User: What is the target, and where does the antibody sit on it?

Advisor: It is HxlR, a bacterial helix-turn-helix transcriptional activator. The modelled site consists mainly of two helical stretches and a loop bearing neighboring glutamate and lysine side chains. All structures and outcomes here come from comparing computed models, not from measurement.

User: These are the starting sequences, numbered sequentially along each chain.

Target: MDRTMILDAYDPQCPIRNILARMSDKWSLLVIYTLSQIEKMRFGDLRRAIPDISQKMLTVTLRTLEEDGFVTRTIYPEVPPRVEYALTIRAHSLLPHIQSLIVWAKENMEPIICDRKKAAGGKR

Antibody Fv: VH: QVQLVQSGAEVKKPGASVKVSCKASGYTFTRLSIHWVRQAPGQGLEWMGRIFTASGYTKYAPRLQDRVTMTRDTSTSTVYMELSSLRSEDTAVYYCARLLNLGRNDYWGQGTTVTVSS VL: DVVMTQSPLSLPVTLGQPASISCKSSQSLDEFFPFSSLHWFQQRPGQSPRRLIYKASERASGVPDRFSGSGSGTDFTLKISRVEAEDVGVYYCMQLDLLTATFGQGTRLEIK

Folding the sequences together gives this model.
């Protein structure tokens, strides 16, 4: 029974492909960045800190991050209850990789834009 | 109102370890990370590492990575920096500091002098 | 690894005259999602450092307006419009990214 590694890599159910898709969106990155600066925040604090995020989008984003183990949600038994969000160790371990990608993008931005213009100029 | 108060001066022999404490007050301890910075006599500032106080995650300067350990105790709002295998070059004032990339102010401890006699 | 290079390392200045300190970063700072920013610190003799400037150009609380910061990318400058006796000390630039910080070598400002 033969199977190529290419078929496994293109499986739509591939866990790596799914993980990258879930954590690479704009809102997930903004929440992670914000919590790296103020390490515990309530929902309202996060919404005020991230311009243009809707309540629905922040709710979905925090749920996704919690499900994937990037954010913890802690309930403090006060009246009324206080709920706070914080990064996990897993999320902190992601920060160096985010930083490295940004550095790479900065180093390659001009060549990429130049090549993009060459490709567009070839058509018009 | 924000204060970082460090433990007192230490004199150590080469090969020993030192553990310096830094007690934070005047803010929510678990909201902001604490950095450690040292300064040898007549020298500039050297960043040693940081600890994220909510999670306990640490990042160390590569030159010190194999000898430094940072921990925190959230019940006492205190961070600790331990430097092992001391050398005479480790003679310095050690500072804890609350530094923010986007923050308007930082706060520094008073410094802890560590002397490694050869 | 980001390297921060200051010049000059020693800066004798006459009271009342301007002073200027340069800081050069080995990598471009602060253009995307302020993931890394440039800051300036002052250390007076016998004291802990204190922040003067954050995000290249913003004065920290309580810093006199004779201090100003400028620059972007890799080249940054701290200026003192009129040096006073209390300005004696060592000045450091620092970059801070998501995880780490790096200080310049320091510039010792002295009254000549």

What's the binding verdict on heavy Leu102Met?

Advisor: Indifferent: no real change is predicted, so the start remains the running best. In CDR-H3, leucine rests against target Tyr33, while methionine finds no lasting partner. That contact seems to contribute little.

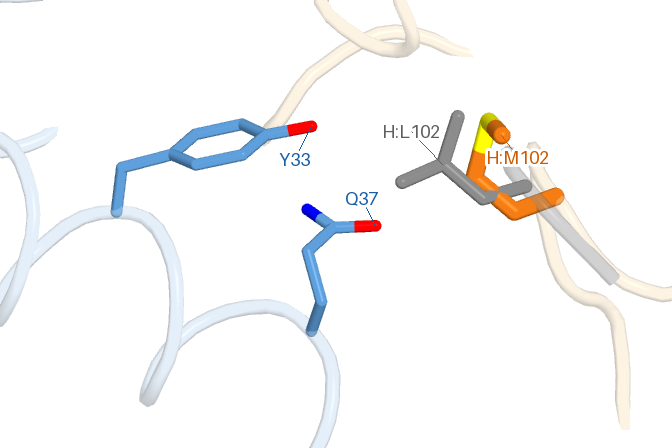
Heavy Leu102Met near target Tyr33 and Gln37, with the old side chain gray, the new one orange and target residues blue. Here and below, any dashes link polar atoms that lie close in one sampled model; only those that persist from model to model count as bonds in the text.

User: Does the heavy Ser33Arg variant bind more tightly than the running best?

Advisor: No, it is predicted to bind far less tightly. This CDR-H1 serine makes a backbone hydrogen bond to target Glu39. With arginine, the antibody cannot be placed reliably, so crowding is only a possible explanation.

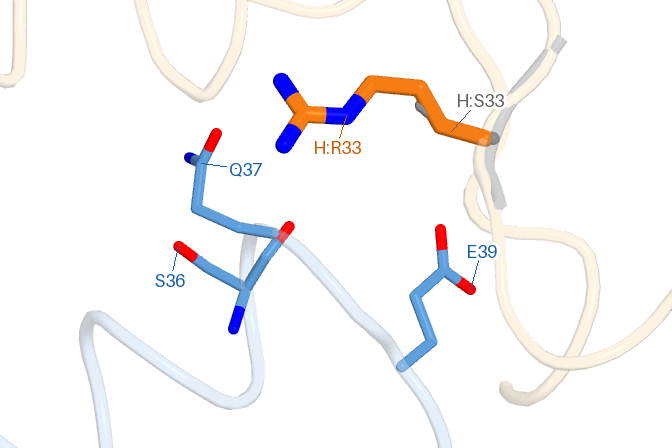
Heavy Ser33Arg laid onto the earlier pose, beside target Ser36, Gln37 and Glu39.

User: What do heavy Thr28Asp and Phe52Trp do to binding?

Advisor: They strengthen predicted binding, and this variant becomes the running best. In CDR-H1, aspartate forms a salt bridge with target Lys40 where threonine has no stable contact. In CDR-H2, tryptophan keeps phenylalanine's packing against target Glu39 and His92 and adds a hydrogen bond to the target's Ser36 backbone. Heavy Thr30 and Thr53 also gain hydrogen bonds to the target loop. Either replacement could be responsible.

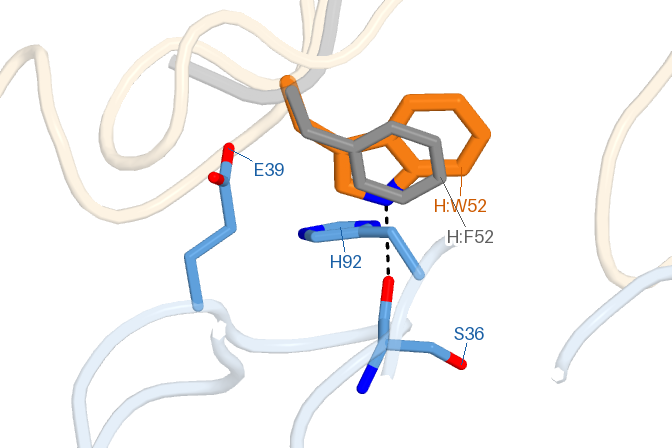
Heavy Phe52Trp with target Ser36, Glu39 and His92.

User: What's the verdict on light Ser36Ile with Leu99Tyr?

Advisor: Unfavorable: weaker binding is expected. Isoleucine cannot keep serine's hydrogen bond from CDR-L1 to target Lys106. In CDR-L3, leucine lies against target Leu95 and Pro96, whereas tyrosine shifts to Pro96 and Gln99, perhaps covering that nonpolar patch less well.

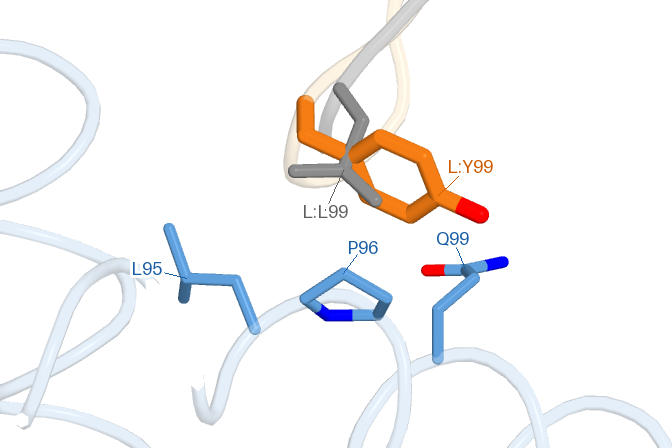
Light Leu99Tyr with target Leu95, Pro96 and Gln99.

User: Does light Asp30Gln with Asp97His bind more tightly?

Advisor: No, less tightly in the prediction. Glutamine turns a faint CDR-L1 contact with target Lys106 into a backbone hydrogen bond. Histidine, in CDR-L3, keeps the packing against target Gln99 and adds hydrogen bonds to it and Lys106. Elsewhere, heavy Ser33 and light Pro34 lose backbone bonds, but the contacts do not clearly explain the decline.

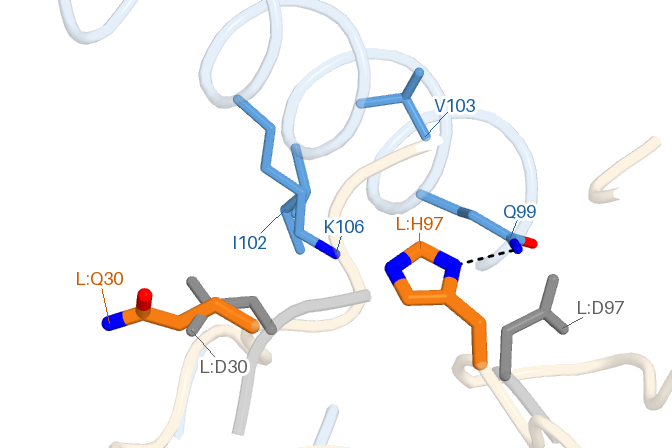
Light Asp97His and Asp30Gln with target Gln99, Ile102, Val103 and Lys106.

User: What do heavy Arg31Ile and light Leu29Trp do?

Advisor: They greatly weaken modelled binding. Isoleucine keeps the CDR-H1 backbone bond to target Glu39 and leans on Lys40. In CDR-L1, leucine only grazes target Lys106, while tryptophan presses against Gln99 and Ile102, and light Phe35 loses its hold on that isoleucine. The lost charge or the added bulk may be responsible.

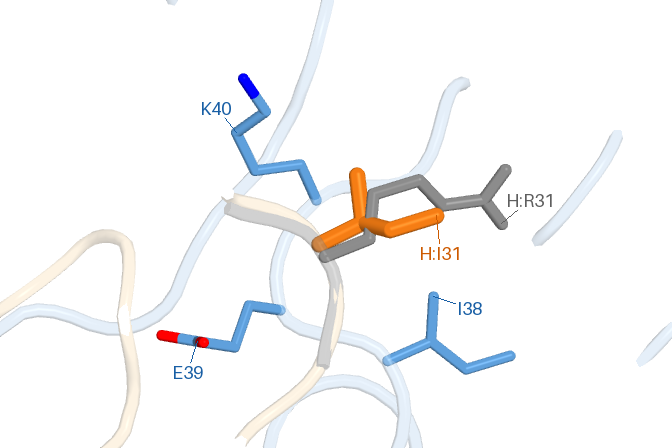
Heavy Arg31Ile with target Ile38, Glu39 and Lys40.

User: What's the verdict on heavy Trp52Lys with light Leu29Glu?

Advisor: Unfavorable: predicted binding is weaker. Lysine reaches the same target residues as tryptophan, glutamate loses leucine's slight contact with target Lys106, and heavy Ser55 loses its hydrogen bond to target His92. A flexible chain may fill the space less well than a broad ring, though this step does not isolate that.

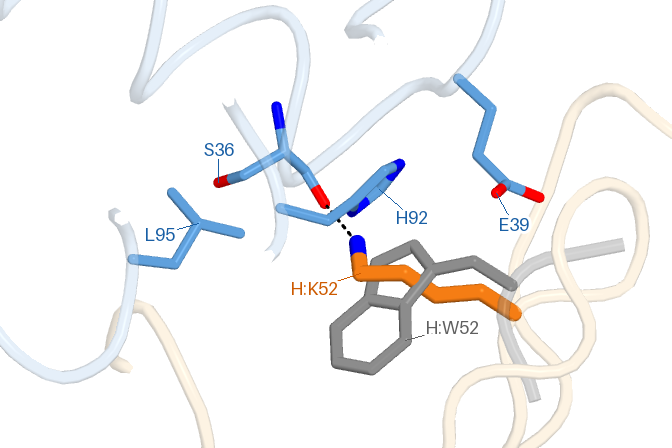
Heavy Trp52Lys with target Ser36, Glu39, His92 and Leu95.

User: Does heavy Leu32Tyr with Tyr57Trp bind more tightly?

Advisor: Yes, more tightly by prediction, and both are carried forward. In CDR-H1, tyrosine settles against target Ile38, which leucine only brushes. In CDR-H2, packing moves from target Ile89 and His92 to His92, Ser93 and Pro96. The larger side chains plausibly cover more surface, though their shares cannot be separated.

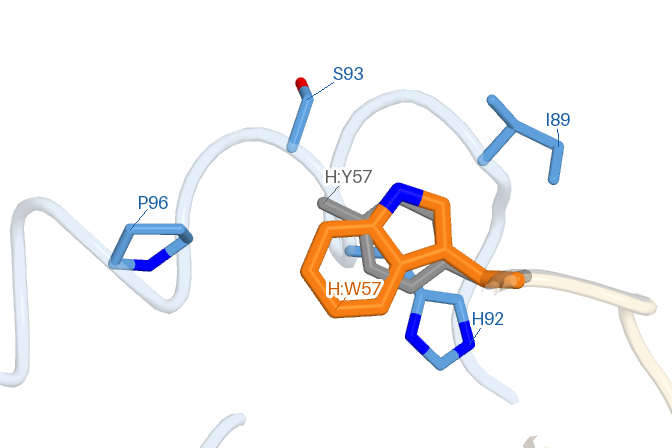
Heavy Tyr57Trp with target Ile89, His92, Ser93 and Pro96.

User: What do heavy Ser55Tyr and light Leu99Phe do?

Advisor: They sharply weaken computed binding. In the running best, the CDR-H2 serine hydrogen-bonds to target His92, and the leucine meets target Leu95 and Pro96. The variant has no dependable pose, so it is only a guess that the rings are too bulky.

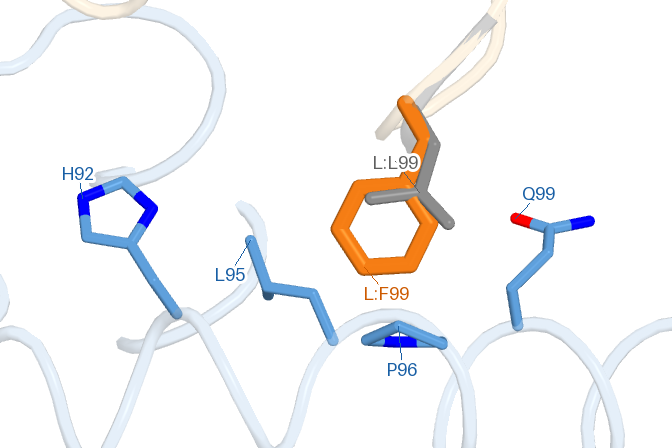
Light Leu99Phe laid onto the earlier pose, beside target His92, Leu95, Pro96 and Gln99.

User: What's the verdict on heavy Thr53Gln with light Asp30Leu?

Advisor: Indifferent: expected binding hardly changes, and the running best stays. Glutamine loses threonine's side-chain hydrogen bond from CDR-H2 to target Glu39 but keeps the backbone one. Leucine, like aspartate, merely skims the target near Lys106.

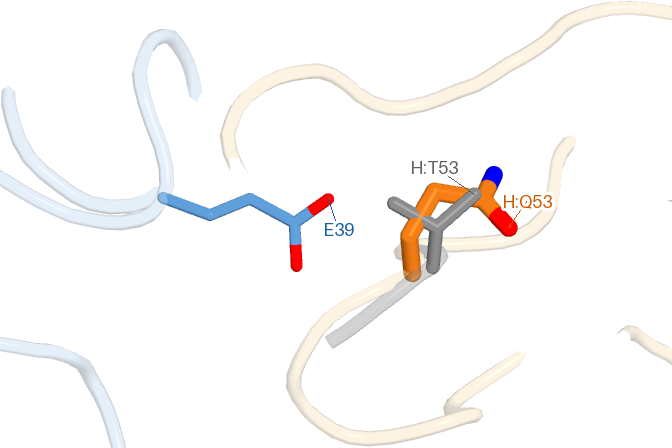
Heavy Thr53Gln with target Glu39.

User: Does heavy Thr53Tyr with Asn101Met bind more tightly?

Advisor: No, less tightly in the model. Methionine in CDR-H3 packs against target Tyr33 and Gln37, which asparagine scarcely reaches. However, tyrosine keeps only the backbone bond to target Glu39, and heavy Asp28 loses its salt bridge, which may outweigh the new packing.

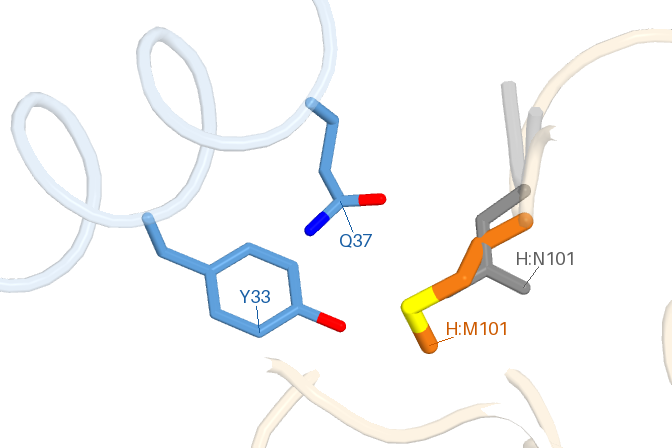
Heavy Asn101Met with target Tyr33 and Gln37.

User: What does heavy Ala54Leu do?

Advisor: It strengthens predicted binding and joins the running best. This CDR-H2 leucine keeps alanine's backbone bond and packing with target Glu39 and extends to Lys40, probably covering the nonpolar stems of both charged side chains. Heavy Arg31 also gains packing against that lysine, while heavy Ser33 loses its backbone bond.

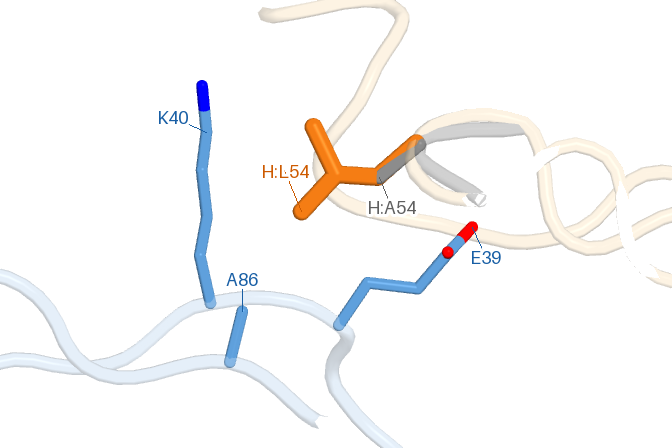
Heavy Ala54Leu with target Glu39, Lys40 and Ala86.

User: What's the verdict on heavy Asp28Thr with Trp57Tyr?

Advisor: Unfavorable: restoring these starting residues weakens computed binding. Threonine gives up the salt bridge to target Lys40, and tyrosine keeps target Ile89 and His92 but trades Pro96 for Ser93. Either loss could matter.

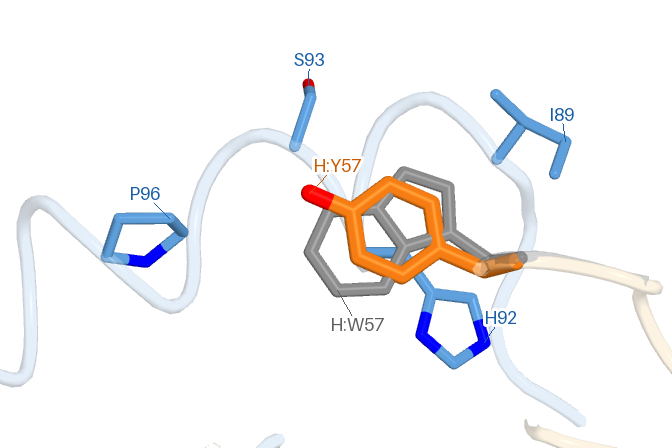
Heavy Trp57Tyr with target Ile89, His92, Ser93 and Pro96.

User: Does heavy Arg31Tyr with light Leu99His bind more tightly?

Advisor: No, far less tightly by prediction. Although close to the target's positive Lys40 and Arg82, arginine forms a salt bridge with target Glu84, bonds to the Lys40 backbone and rests on Ile38. Tyrosine loses the latter two contacts and offers Glu84 only a hydrogen bond. Histidine keeps leucine's partners but is more polar, so both replacements may cost something.

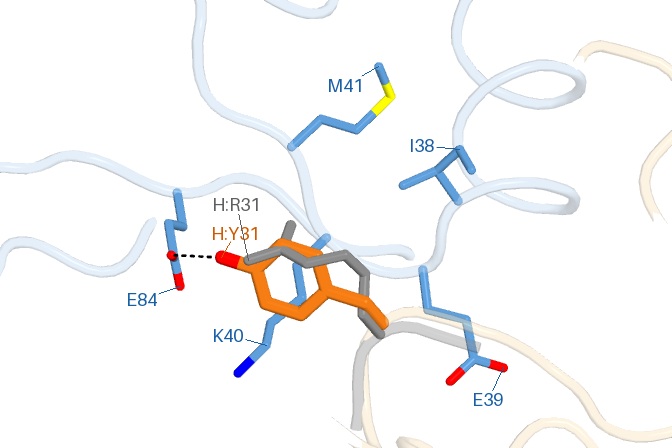
Heavy Arg31Tyr with target Ile38, Glu39, Lys40, Met41 and Glu84.

User: What do heavy Thr53Pro and light Asp97Tyr do?

Advisor: They greatly weaken expected binding. Proline has neither a backbone NH nor a hydroxyl, and both of threonine's bonds to target Glu39 disappear. Tyrosine leaves aspartate's partner, target Gln99, for Tyr33 and Lys106. Contacts change elsewhere too, suggesting a shifted pose.

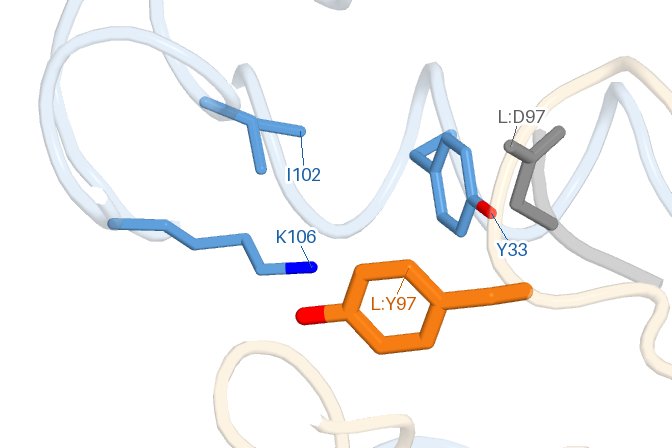
Light Asp97Tyr with target Tyr33, Ile102 and Lys106, the old binder laid onto the new pose.

User: Which design ranks best overall?

Advisor: The one carrying heavy Thr28Asp, Leu32Tyr, Phe52Trp, Ala54Leu and Tyr57Trp. Its predicted binding is far stronger than the start's, and its interface is modelled with confidence.

Final design: VH: QVQLVQSGAEVKKPGASVKVSCKASGYDFTRYSIHWVRQAPGQGLEWMGRIWTLSGWTKYAPRLQDRVTMTRDTSTSTVYMELSSLRSEDTAVYYCARLLNLGRNDYWGQGTTVTVSS VL: DVVMTQSPLSLPVTLGQPASISCKSSQSLDEFFPFSSLHWFQQRPGQSPRRLIYKASERASGVPDRFSGSGSGTDFTLKISRVEAEDVGVYYCMQLDLLTATFGQGTRLEIK

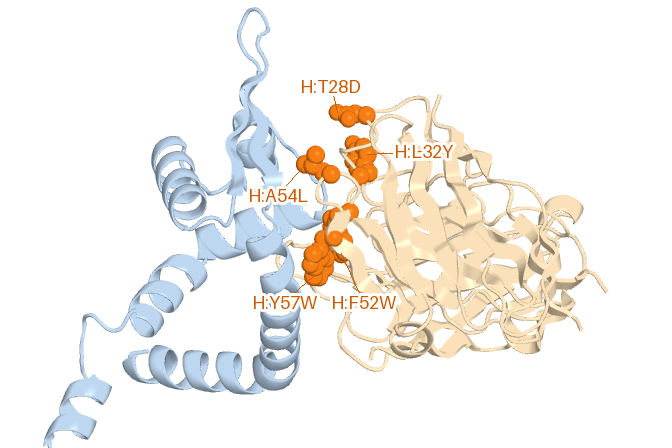
The final complex, with the target pale blue, the binder pale orange and side chains that differ from the start as orange spheres.

User: So what does this target want from a binder?

Advisor: The predictions favor a heavy chain that surrounds the target's Ile38–Lys40 loop. Heavy Asp28 and Arg31 supply charges complementary to target Lys40 and Glu84, heavy Tyr32 and Trp52 supply aromatic surface, and heavy 53 supplies a backbone bond to target Glu39. Nonpolar heavy Leu54 is the only gain isolated on its own.

Along the target helix bearing His92, they favor a small hydrogen-bonding residue at heavy 55, a broad ring at heavy 57 and leucine at light 99. Light Phe33 and Leu98 cover target Tyr33, though no step varies them.

They disfavor arginine at heavy 33. With less certainty, because these replacements come in pairs, they also disfavor removing heavy Arg31, proline at heavy 53, tyrosine at heavy 55 and rings at light 99.